How does a small protein grip a surface where oily and charged side chains lie side by side? Covering hydrophobic groups is generally favorable, but stripping water from a charge is costly unless a partner replaces it. This site on RuvA, a subunit of the Holliday junction branch migration complex, poses that problem to a 63-residue minibinder.

The target sequence: MIHHLKGQLIEKNPTYVVIECNGIGYYINISLHTFSLIPDSEAVSVYTHLQVKEDSHTLYGFAEKSEREIFRLLISVSGVGTSTARMMLSSLQPREVTEAIASEDVATIQSVKGIGAKTAQRVILDLKDKVLKVLGDDEVFVSQSNTNKEEALSALEILGYNRRQAGKVVEKILKEDPESTVESIIKMALKKL

The starting binder: HLNFSGLSPETQLIVFAAHEVLEERRARGGSDEASDRDDNRMLDDAFARAMRDFRRWRRRQAQ

This is the structural model for those sequences.
Amino acid sequence: MIHHLKGQLIEKNPTYVVIECNGIGYYINISLHTFSLIPDSEAVSVYTHLQVKEDSHTLYGFAEKSEREIFRLLISVSGVGTSTARMMLSSLQPREVTEAIASEDVATIQSVKGIGAKTAQRVILDLKDKVLKVLGDDEVFVSQSNTNKEEALSALEILGYNRRQAGKVVEKILKEDPESTVESIIKMALKKL
Amino acid sequence: HLNFSGLSPETQLIVFAAHEVLEERRARGGSDEASDRDDNRMLDDAFARAMRDFRRWRRRQAQ
């Protein structure tokens, strides 16, 4: 129902903001990610999600539409409520959440306080294909674990390169940029081999 | 010849694109400095194309 609120920033705390619009002060729950993005200026705009329950109406606020869409995806999963979703977006950046889901990184999802292995696996199972839609059409998700190194080495071995020799090149690439994508590792390694 | 077992779908497309460029390089028989720059450009172009194709394919499956 309520898409966004634009008004005067009355209060700003790590867990909520109060935005006054035409004499009405709205109490809006936020994540630490959104807190870091809201300016300390007098005028502010936030995207909102209104959670309606039998005994409460609760506003959740986001600095970015993409964070709101991720929040909505998360609460759609059985066993994930608004508190858990806010915790996930406070413990991990929105991109880290979507990357972990897309790469099936159970450990990263499970690292969020209050999320067990079963819930983490359910989040990944339910949302894996949906998060690619939310993030748009131009980005490719790549795991930032040691799995990138092993997948790149396997690809280079398939292309006919010696795994040990390729491994030395890949380690150099990762030393210079530890967060290289699998695509980037393979591309740079092929230029040096 | 090529065994894609254990690779993500996007990495499989990357390997396929790289294999085409490497086969072209092999047919040419090695080279001087100008050919190395052309090969690197061909790799860059092939990888960019593969990633666009993967993204397009993924979007169709979501429909």

Every structure and every change in binding here is a computed prediction, not a measurement. Each trial makes substitutions in the parent sequence, the best binder so far, and is judged against it.

## Trial 1: Positions 14 and 15

Would Ile14His + Val15Phe bind better or worse than the parent sequence?

Result: Far worse, by prediction.

In the parent's first helix, Ile14 rests against target Glu183 and Ile186, and Val15 against target Ala155 and Leu159. The variant cannot be placed reliably on the target. A polar histidine or a bulky phenylalanine may disrupt this largely hydrophobic fit, but we cannot separate their effects.

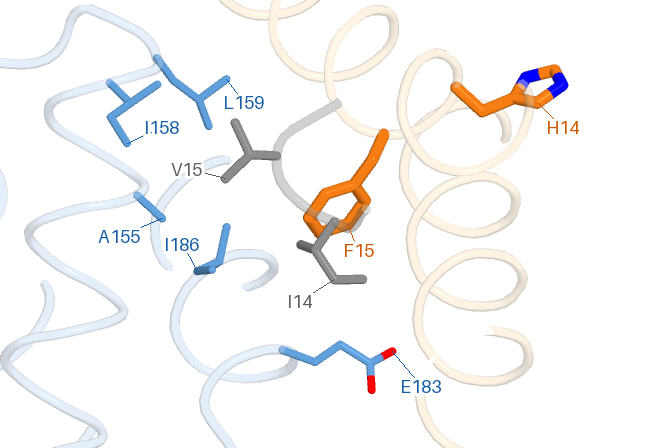
Ile14His + Val15Phe is laid onto the parent's pose, with old side chains in gray, new ones in orange, and target Ala155, Ile158, Leu159, Glu183 and Ile186 in blue. In every panel, a dashed line is a polar contact in that particular model; the text counts only contacts that most of the models share.

## Trial 2: Positions 14 and 39

Which label fits Ile14Leu + Asp39Phe: better, worse or tie?

Result: Better, by a large predicted margin. Both substitutions carry forward.

Leu14 keeps the contact with target Glu183 but not Ile186. In the second helix, Asp39 has no consistent partner, whereas Phe39 lies against target Leu190. The binder shifts, its Phe47 leaving Leu190 and its Leu43 reaching target Lys187 and Lys191. The new hydrophobic contact plausibly helps, though neither substitution is tested alone.

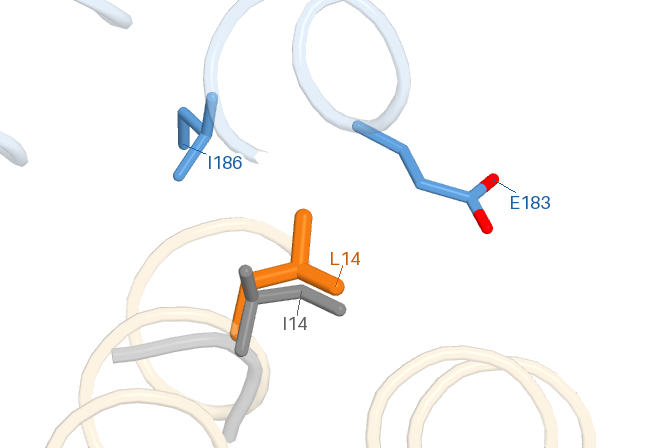
Ile14Leu is shown with target Glu183 and Ile186.

## Trial 3: Positions 8 and 36

Would adopting Ser8Phe + Asp36Gln improve our binder?

Result: Yes, a predicted improvement. Both join the parent sequence.

Loop residue 8 keeps its backbone hydrogen bond to target Glu151, while its side chain trades a hydrogen bond for packing against that glutamate. In the second helix, Gln36 hydrogen-bonds to the backbone of target Lys191, where Asp36 has no lasting contact. The pose adjusts, bringing binder Leu7 against target Ser154. Any of these changes could contribute.

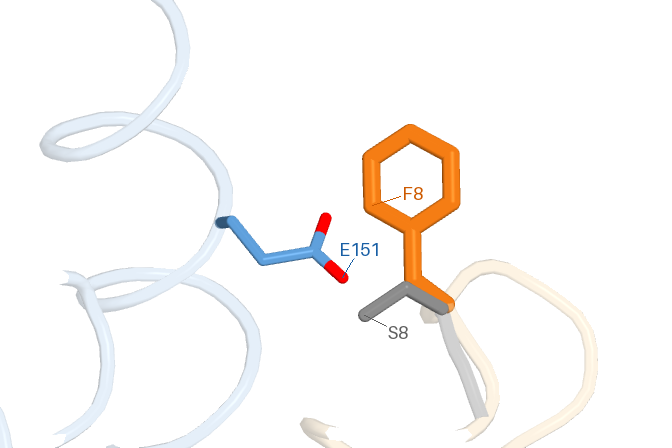
Ser8Phe is shown beside target Glu151.

## Trial 4: Position 4

Would the Phe4Val variant bind the target better or worse than the parent sequence?

Result: Better, in the model. Val4 is kept.

Either side chain at this loop position only grazes target Ile158. The binder moves, but the contacts do not explain the gain.

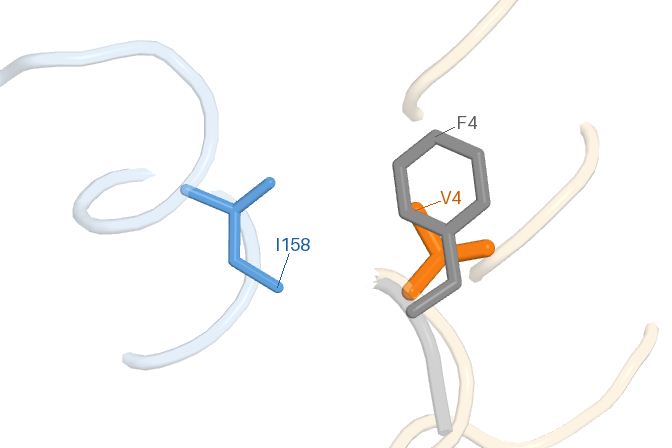
Phe4Val appears near target Ile158, with the old binder laid onto the new pose.

## Trial 5: Positions 8 and 44

Better, worse or tie for Phe8Ile + Asp44Leu?

Result: Worse, with a large predicted loss. The parent sequence stays.

Ile8 preserves both the packing and the backbone hydrogen bond with target Glu151. In the second helix, however, Asp44 forms salt bridges with target Lys187 and Lys191, while Leu44 merely brushes Lys187. As the pose changes, binder Leu43 loses Lys191 and binder Phe47 gains target Glu183. Lost charge pairing is the likelier cause, although the substitutions come together.

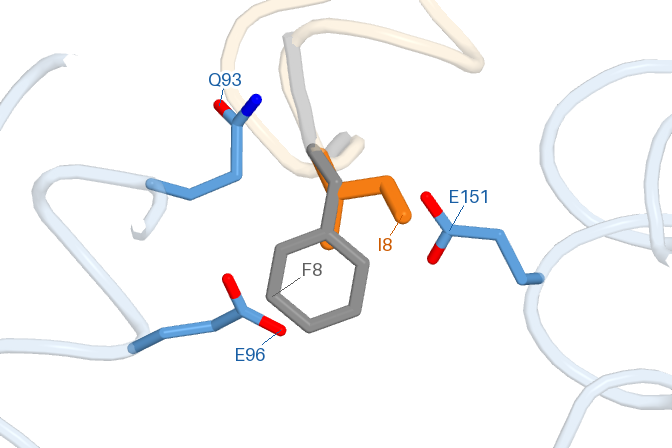
Phe8Ile appears with target Gln93, Glu96 and Glu151, the old binder laid onto the new pose.

## Trial 6: Positions 11 and 40

Would switching to Thr11Lys + Asn40Trp be an improvement?

Result: No, a major setback in predicted binding.

In the first helix, Lys11 replaces threonine's hydrogen bond to target Glu151 with a salt bridge, still touching target Val182. In the second, Trp40 meets target Lys191 as asparagine does. Yet the binder shifts, and its Leu7 loses target Glu151, Ser154 and Ala155. Perhaps the added bulk displaces the loop, costing more than a salt bridge repays.

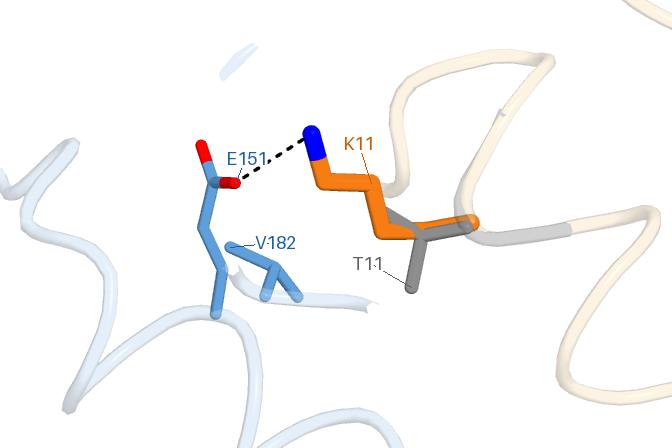
Thr11Lys appears with target Glu151 and Val182, the old binder laid onto the new pose.

## Trial 7: Position 13

Would Leu13Phe bind better or worse than the parent sequence?

Result: Better, as computed. Phe13 carries forward.

Neither residue at this first-helix position touches the target consistently, so the contacts leave the improvement unexplained.

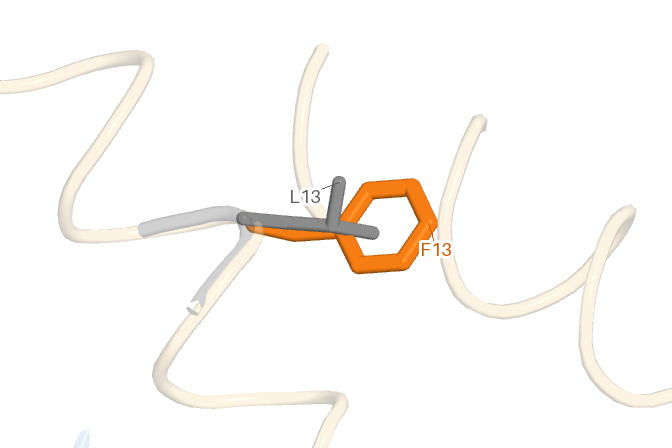
Leu13Phe is shown with the old binder laid onto the new pose and no target residue near enough to draw.

## Trial 8: Position 47

How would you tag Phe47His: better, worse or tie?

Result: Worse, by prediction.

Both rings reach from the second helix to target Ile186 and Lys187. Histidine is smaller and more polar, so it probably suits the isoleucine and the lysine's hydrocarbon stem less well. A close approach of like charges, binder Glu10 and target Glu183, also disappears without rescuing the variant.

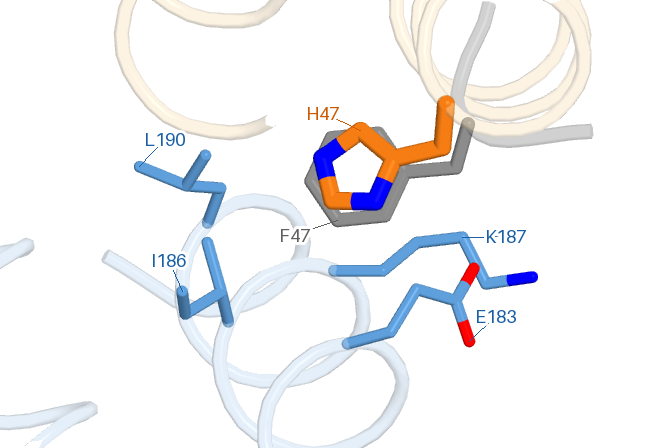
Phe47His is shown among target Glu183, Ile186, Lys187 and Leu190.

## Trial 9: Position 7

Would Leu7His improve our binder?

Result: No, a large predicted setback.

From the loop, Leu7 nestles against target Glu151, Ser154, Ala155 and Ile158. His7 retains only Ser154 and Ile158, and the pose changes. A flat, polar ring seems a poor replacement for a branched hydrocarbon here.

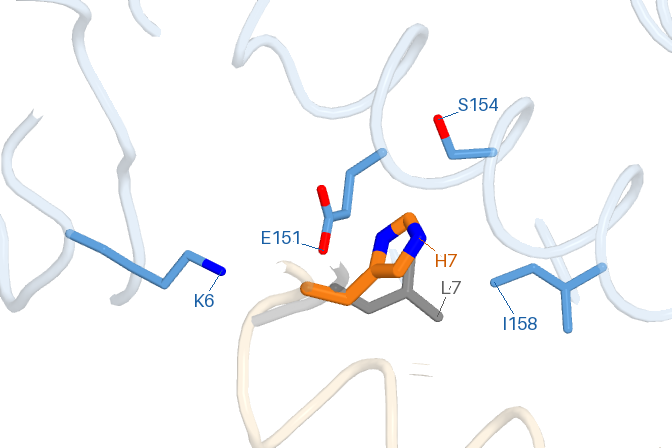
Leu7His appears with target Lys6, Glu151, Ser154 and Ile158, the old binder laid onto the new pose.

## Trial 10: Position 18

Is Ala18Gln better or worse than the parent sequence?

Result: Far worse in modelled binding.

Ala18, in the first helix, sits against target Leu159, whereas Gln18 meets target Leu190. The binder repositions: its Phe39 loses Leu190, its Leu43 loses target Lys187, and its Phe47 gains target Glu183. The longer, polar side chain apparently intrudes where Phe39 would lie.

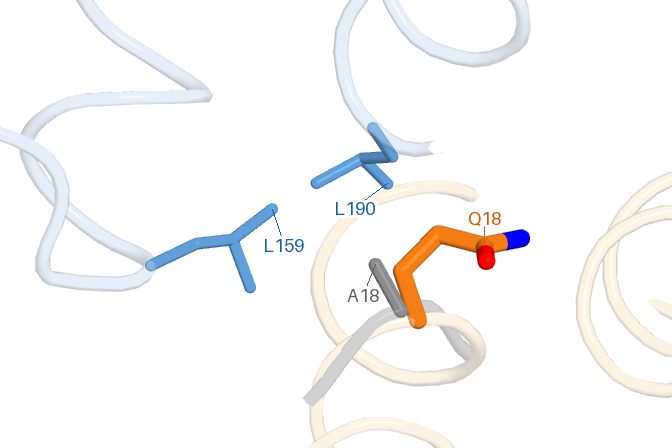
Ala18Gln appears with target Leu159 and Leu190, the old binder laid onto the new pose.

## Trial 11: Positions 22 and 39

Is Leu22Tyr + Phe39Tyr better, worse or a tie?

Result: Worse, the prediction says.

Leu22, in the first helix, contacts target Leu159, but Tyr22 finds no stable partner. Tyr39 only skims target Tyr161 and Leu190, loosening the contact phenylalanine makes with the latter. In the altered pose, binder Leu43 loses target Lys187 and Lys191. Packing suffers at both substituted positions, so this trial alone cannot assign blame.

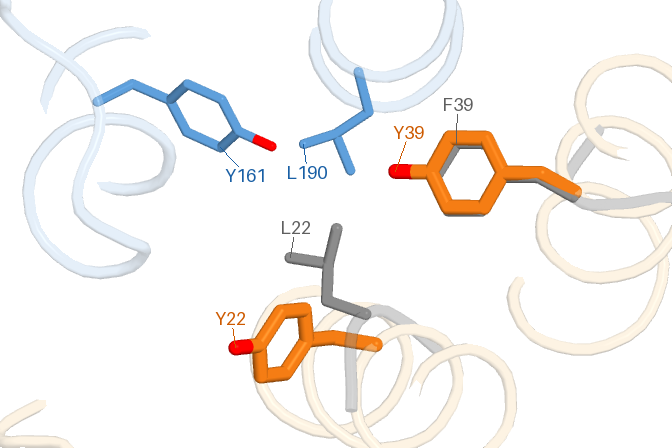
Leu22Tyr + Phe39Tyr appears with target Tyr161 and Leu190, the old binder laid onto the new pose.

## Trial 12: Position 54

Would we gain by adopting Phe54Tyr?

Result: No, it is predicted to be a lateral change. Phe54 stays.

This second-helix phenylalanine hardly reaches target Glu42, while tyrosine hydrogen-bonds to it. That bond may simply replace bonds that both groups would make with water.

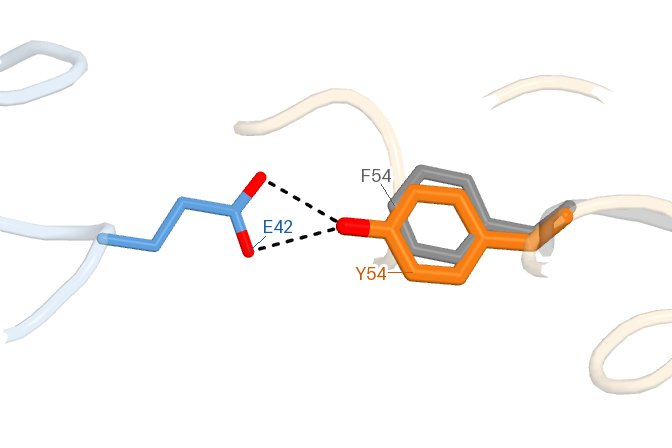
Phe54Tyr is shown beside target Glu42.

## Trial 13: Position 22

Would Leu22Phe bind better or worse?

Result: Worse, as modelled.

Phe22 keeps leucine's contact with target Leu159 and adds target Tyr161, but binder Phe39 comes off target Leu190. The larger ring seems to buy its contact at a neighbor's expense.

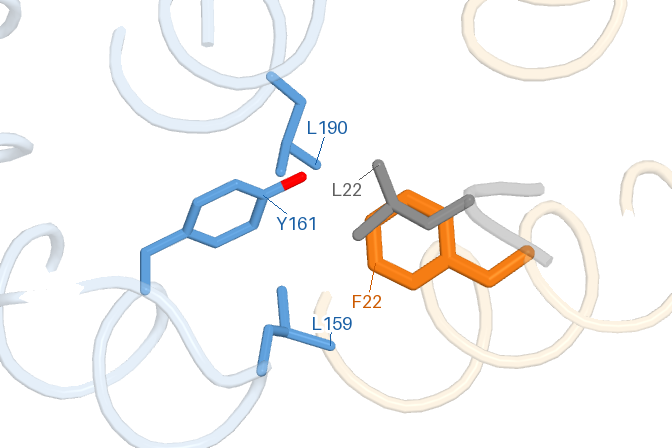
Leu22Phe is shown with target Leu159, Tyr161 and Leu190.

## Trial 14: Position 39

Better, worse or tie for Phe39Tyr alone?

Result: A predicted tie. Phe39 stays.

Tyr39 still leans on target Leu190 and adds a hydrogen bond to its backbone, while binder Leu43 loses target Lys187 and Lys191. These effects may cancel. The tie suggests that the loss in trial 11 comes from Leu22Tyr or from the combination.

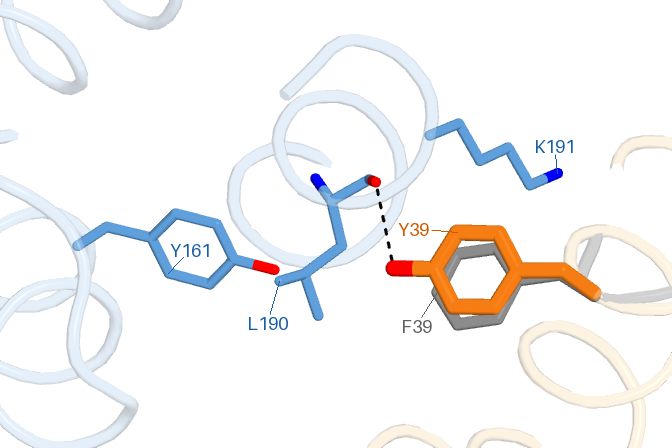
Phe39Tyr appears with target Tyr161, Leu190 and Lys191, the old binder laid onto the new pose.

## Trial 15: Position 40

Would Asn40Asp improve on the parent sequence?

Result: No, computed binding is about the same. Asn40 stays.

These similarly sized side chains both rest against target Lys191. No salt bridge appears, which may be why the added negative charge brings no clear benefit.

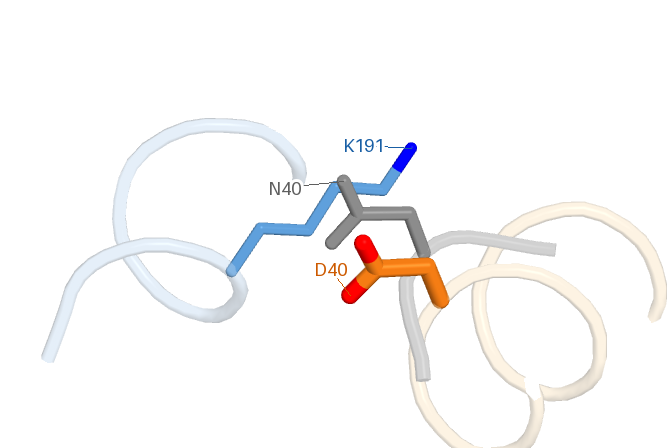
Asn40Asp is shown beside target Lys191.

## Trial 16: Position 22

Would Leu22Trp bind better or worse than the parent sequence?

Result: Worse, by prediction.

Trp22 gives up target Leu159 and makes only glancing contact with target Tyr161. The binder shifts, and its Phe39 again loses target Leu190. Every variant with an aromatic residue at 22 falls behind, suggesting limited room.

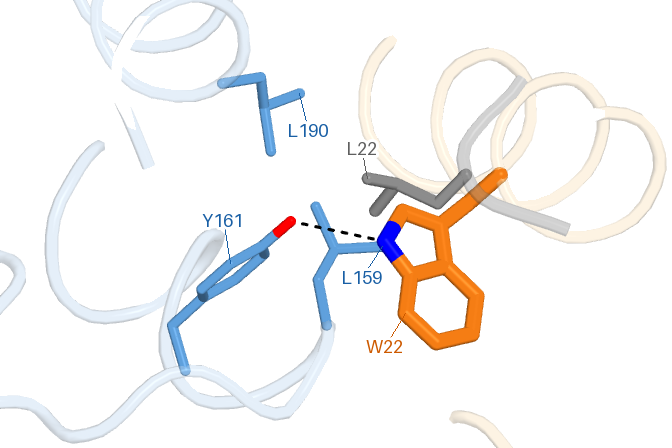
Leu22Trp is shown with target Leu159, Tyr161 and Leu190.

## Trial 17: Position 44

Which tag suits Asp44Trp: better, worse or tie?

Result: Worse, in the model.

Trp44 lies against target Lys187 but cannot reproduce aspartate's salt bridges to it and Lys191. Binder Gln36 and Leu43 also lose their hold on Lys191. Together with trial 5, this suggests that hydrophobic bulk cannot replace the negative charge here.

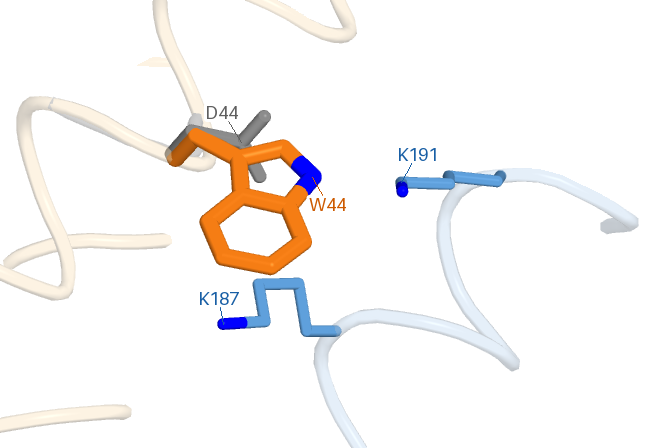
Asp44Trp is shown with target Lys187 and Lys191.

## What does this target want?

The best design is the variant from trial 7, which carries Phe4Val + Ser8Phe + Leu13Phe + Ile14Leu + Asp36Gln + Asp39Phe. It is predicted to bind far better than the start, with a confidently modelled interface.

Its sequence: HLNVSGLFPETQFLVFAAHEVLEERRARGGSDEASQRDFNRMLDDAFARAMRDFRRWRRRQAQ

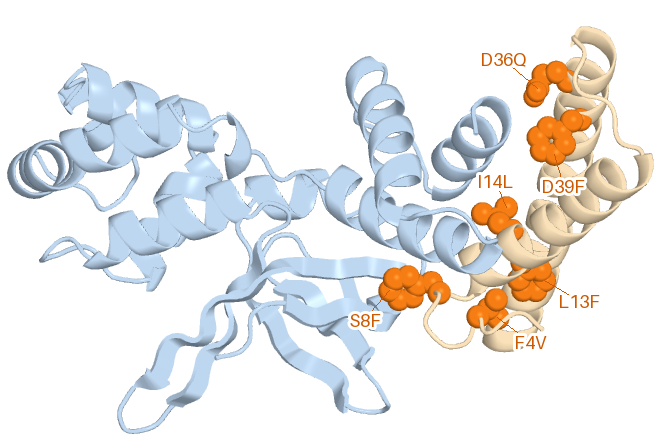
The final complex shows the target in pale blue and the binder in pale orange, with side chains that differ from the start as orange spheres.

The predictions favor hydrophobic side chains sized to their places. In the binder's loop, Leu2 and Leu7 cover target Ile158, while Phe8 meets target Lys6, Gly7, Ala43 and Glu151. The first helix presents compact Val15, Ala18 and Leu22 to target Leu159, and Leu14 to target Glu183. The second lays Phe39, Leu43, Phe47 and Met51 along target Glu183, Ile186, Lys187, Leu190 and Lys191.

They also favor well-placed polar partners, most clearly an acidic Asp44 for target Lys187 and Lys191. The best design adds hydrogen bonds from Thr11 and the backbone of residue 8 to target Glu151, and from Gln36 to the backbone of target Lys191. Binder Val4 and Phe13 are preferred for reasons the contacts do not reveal.

What should a binder avoid? The predictions argue against histidine at 7 or 47, a long polar residue at 18, aromatic rings at 22 and hydrophobic replacements at 44. An extra hydrogen bond or a nearby opposite charge does not by itself promise stronger predicted binding, so ask of each new contact what it displaces.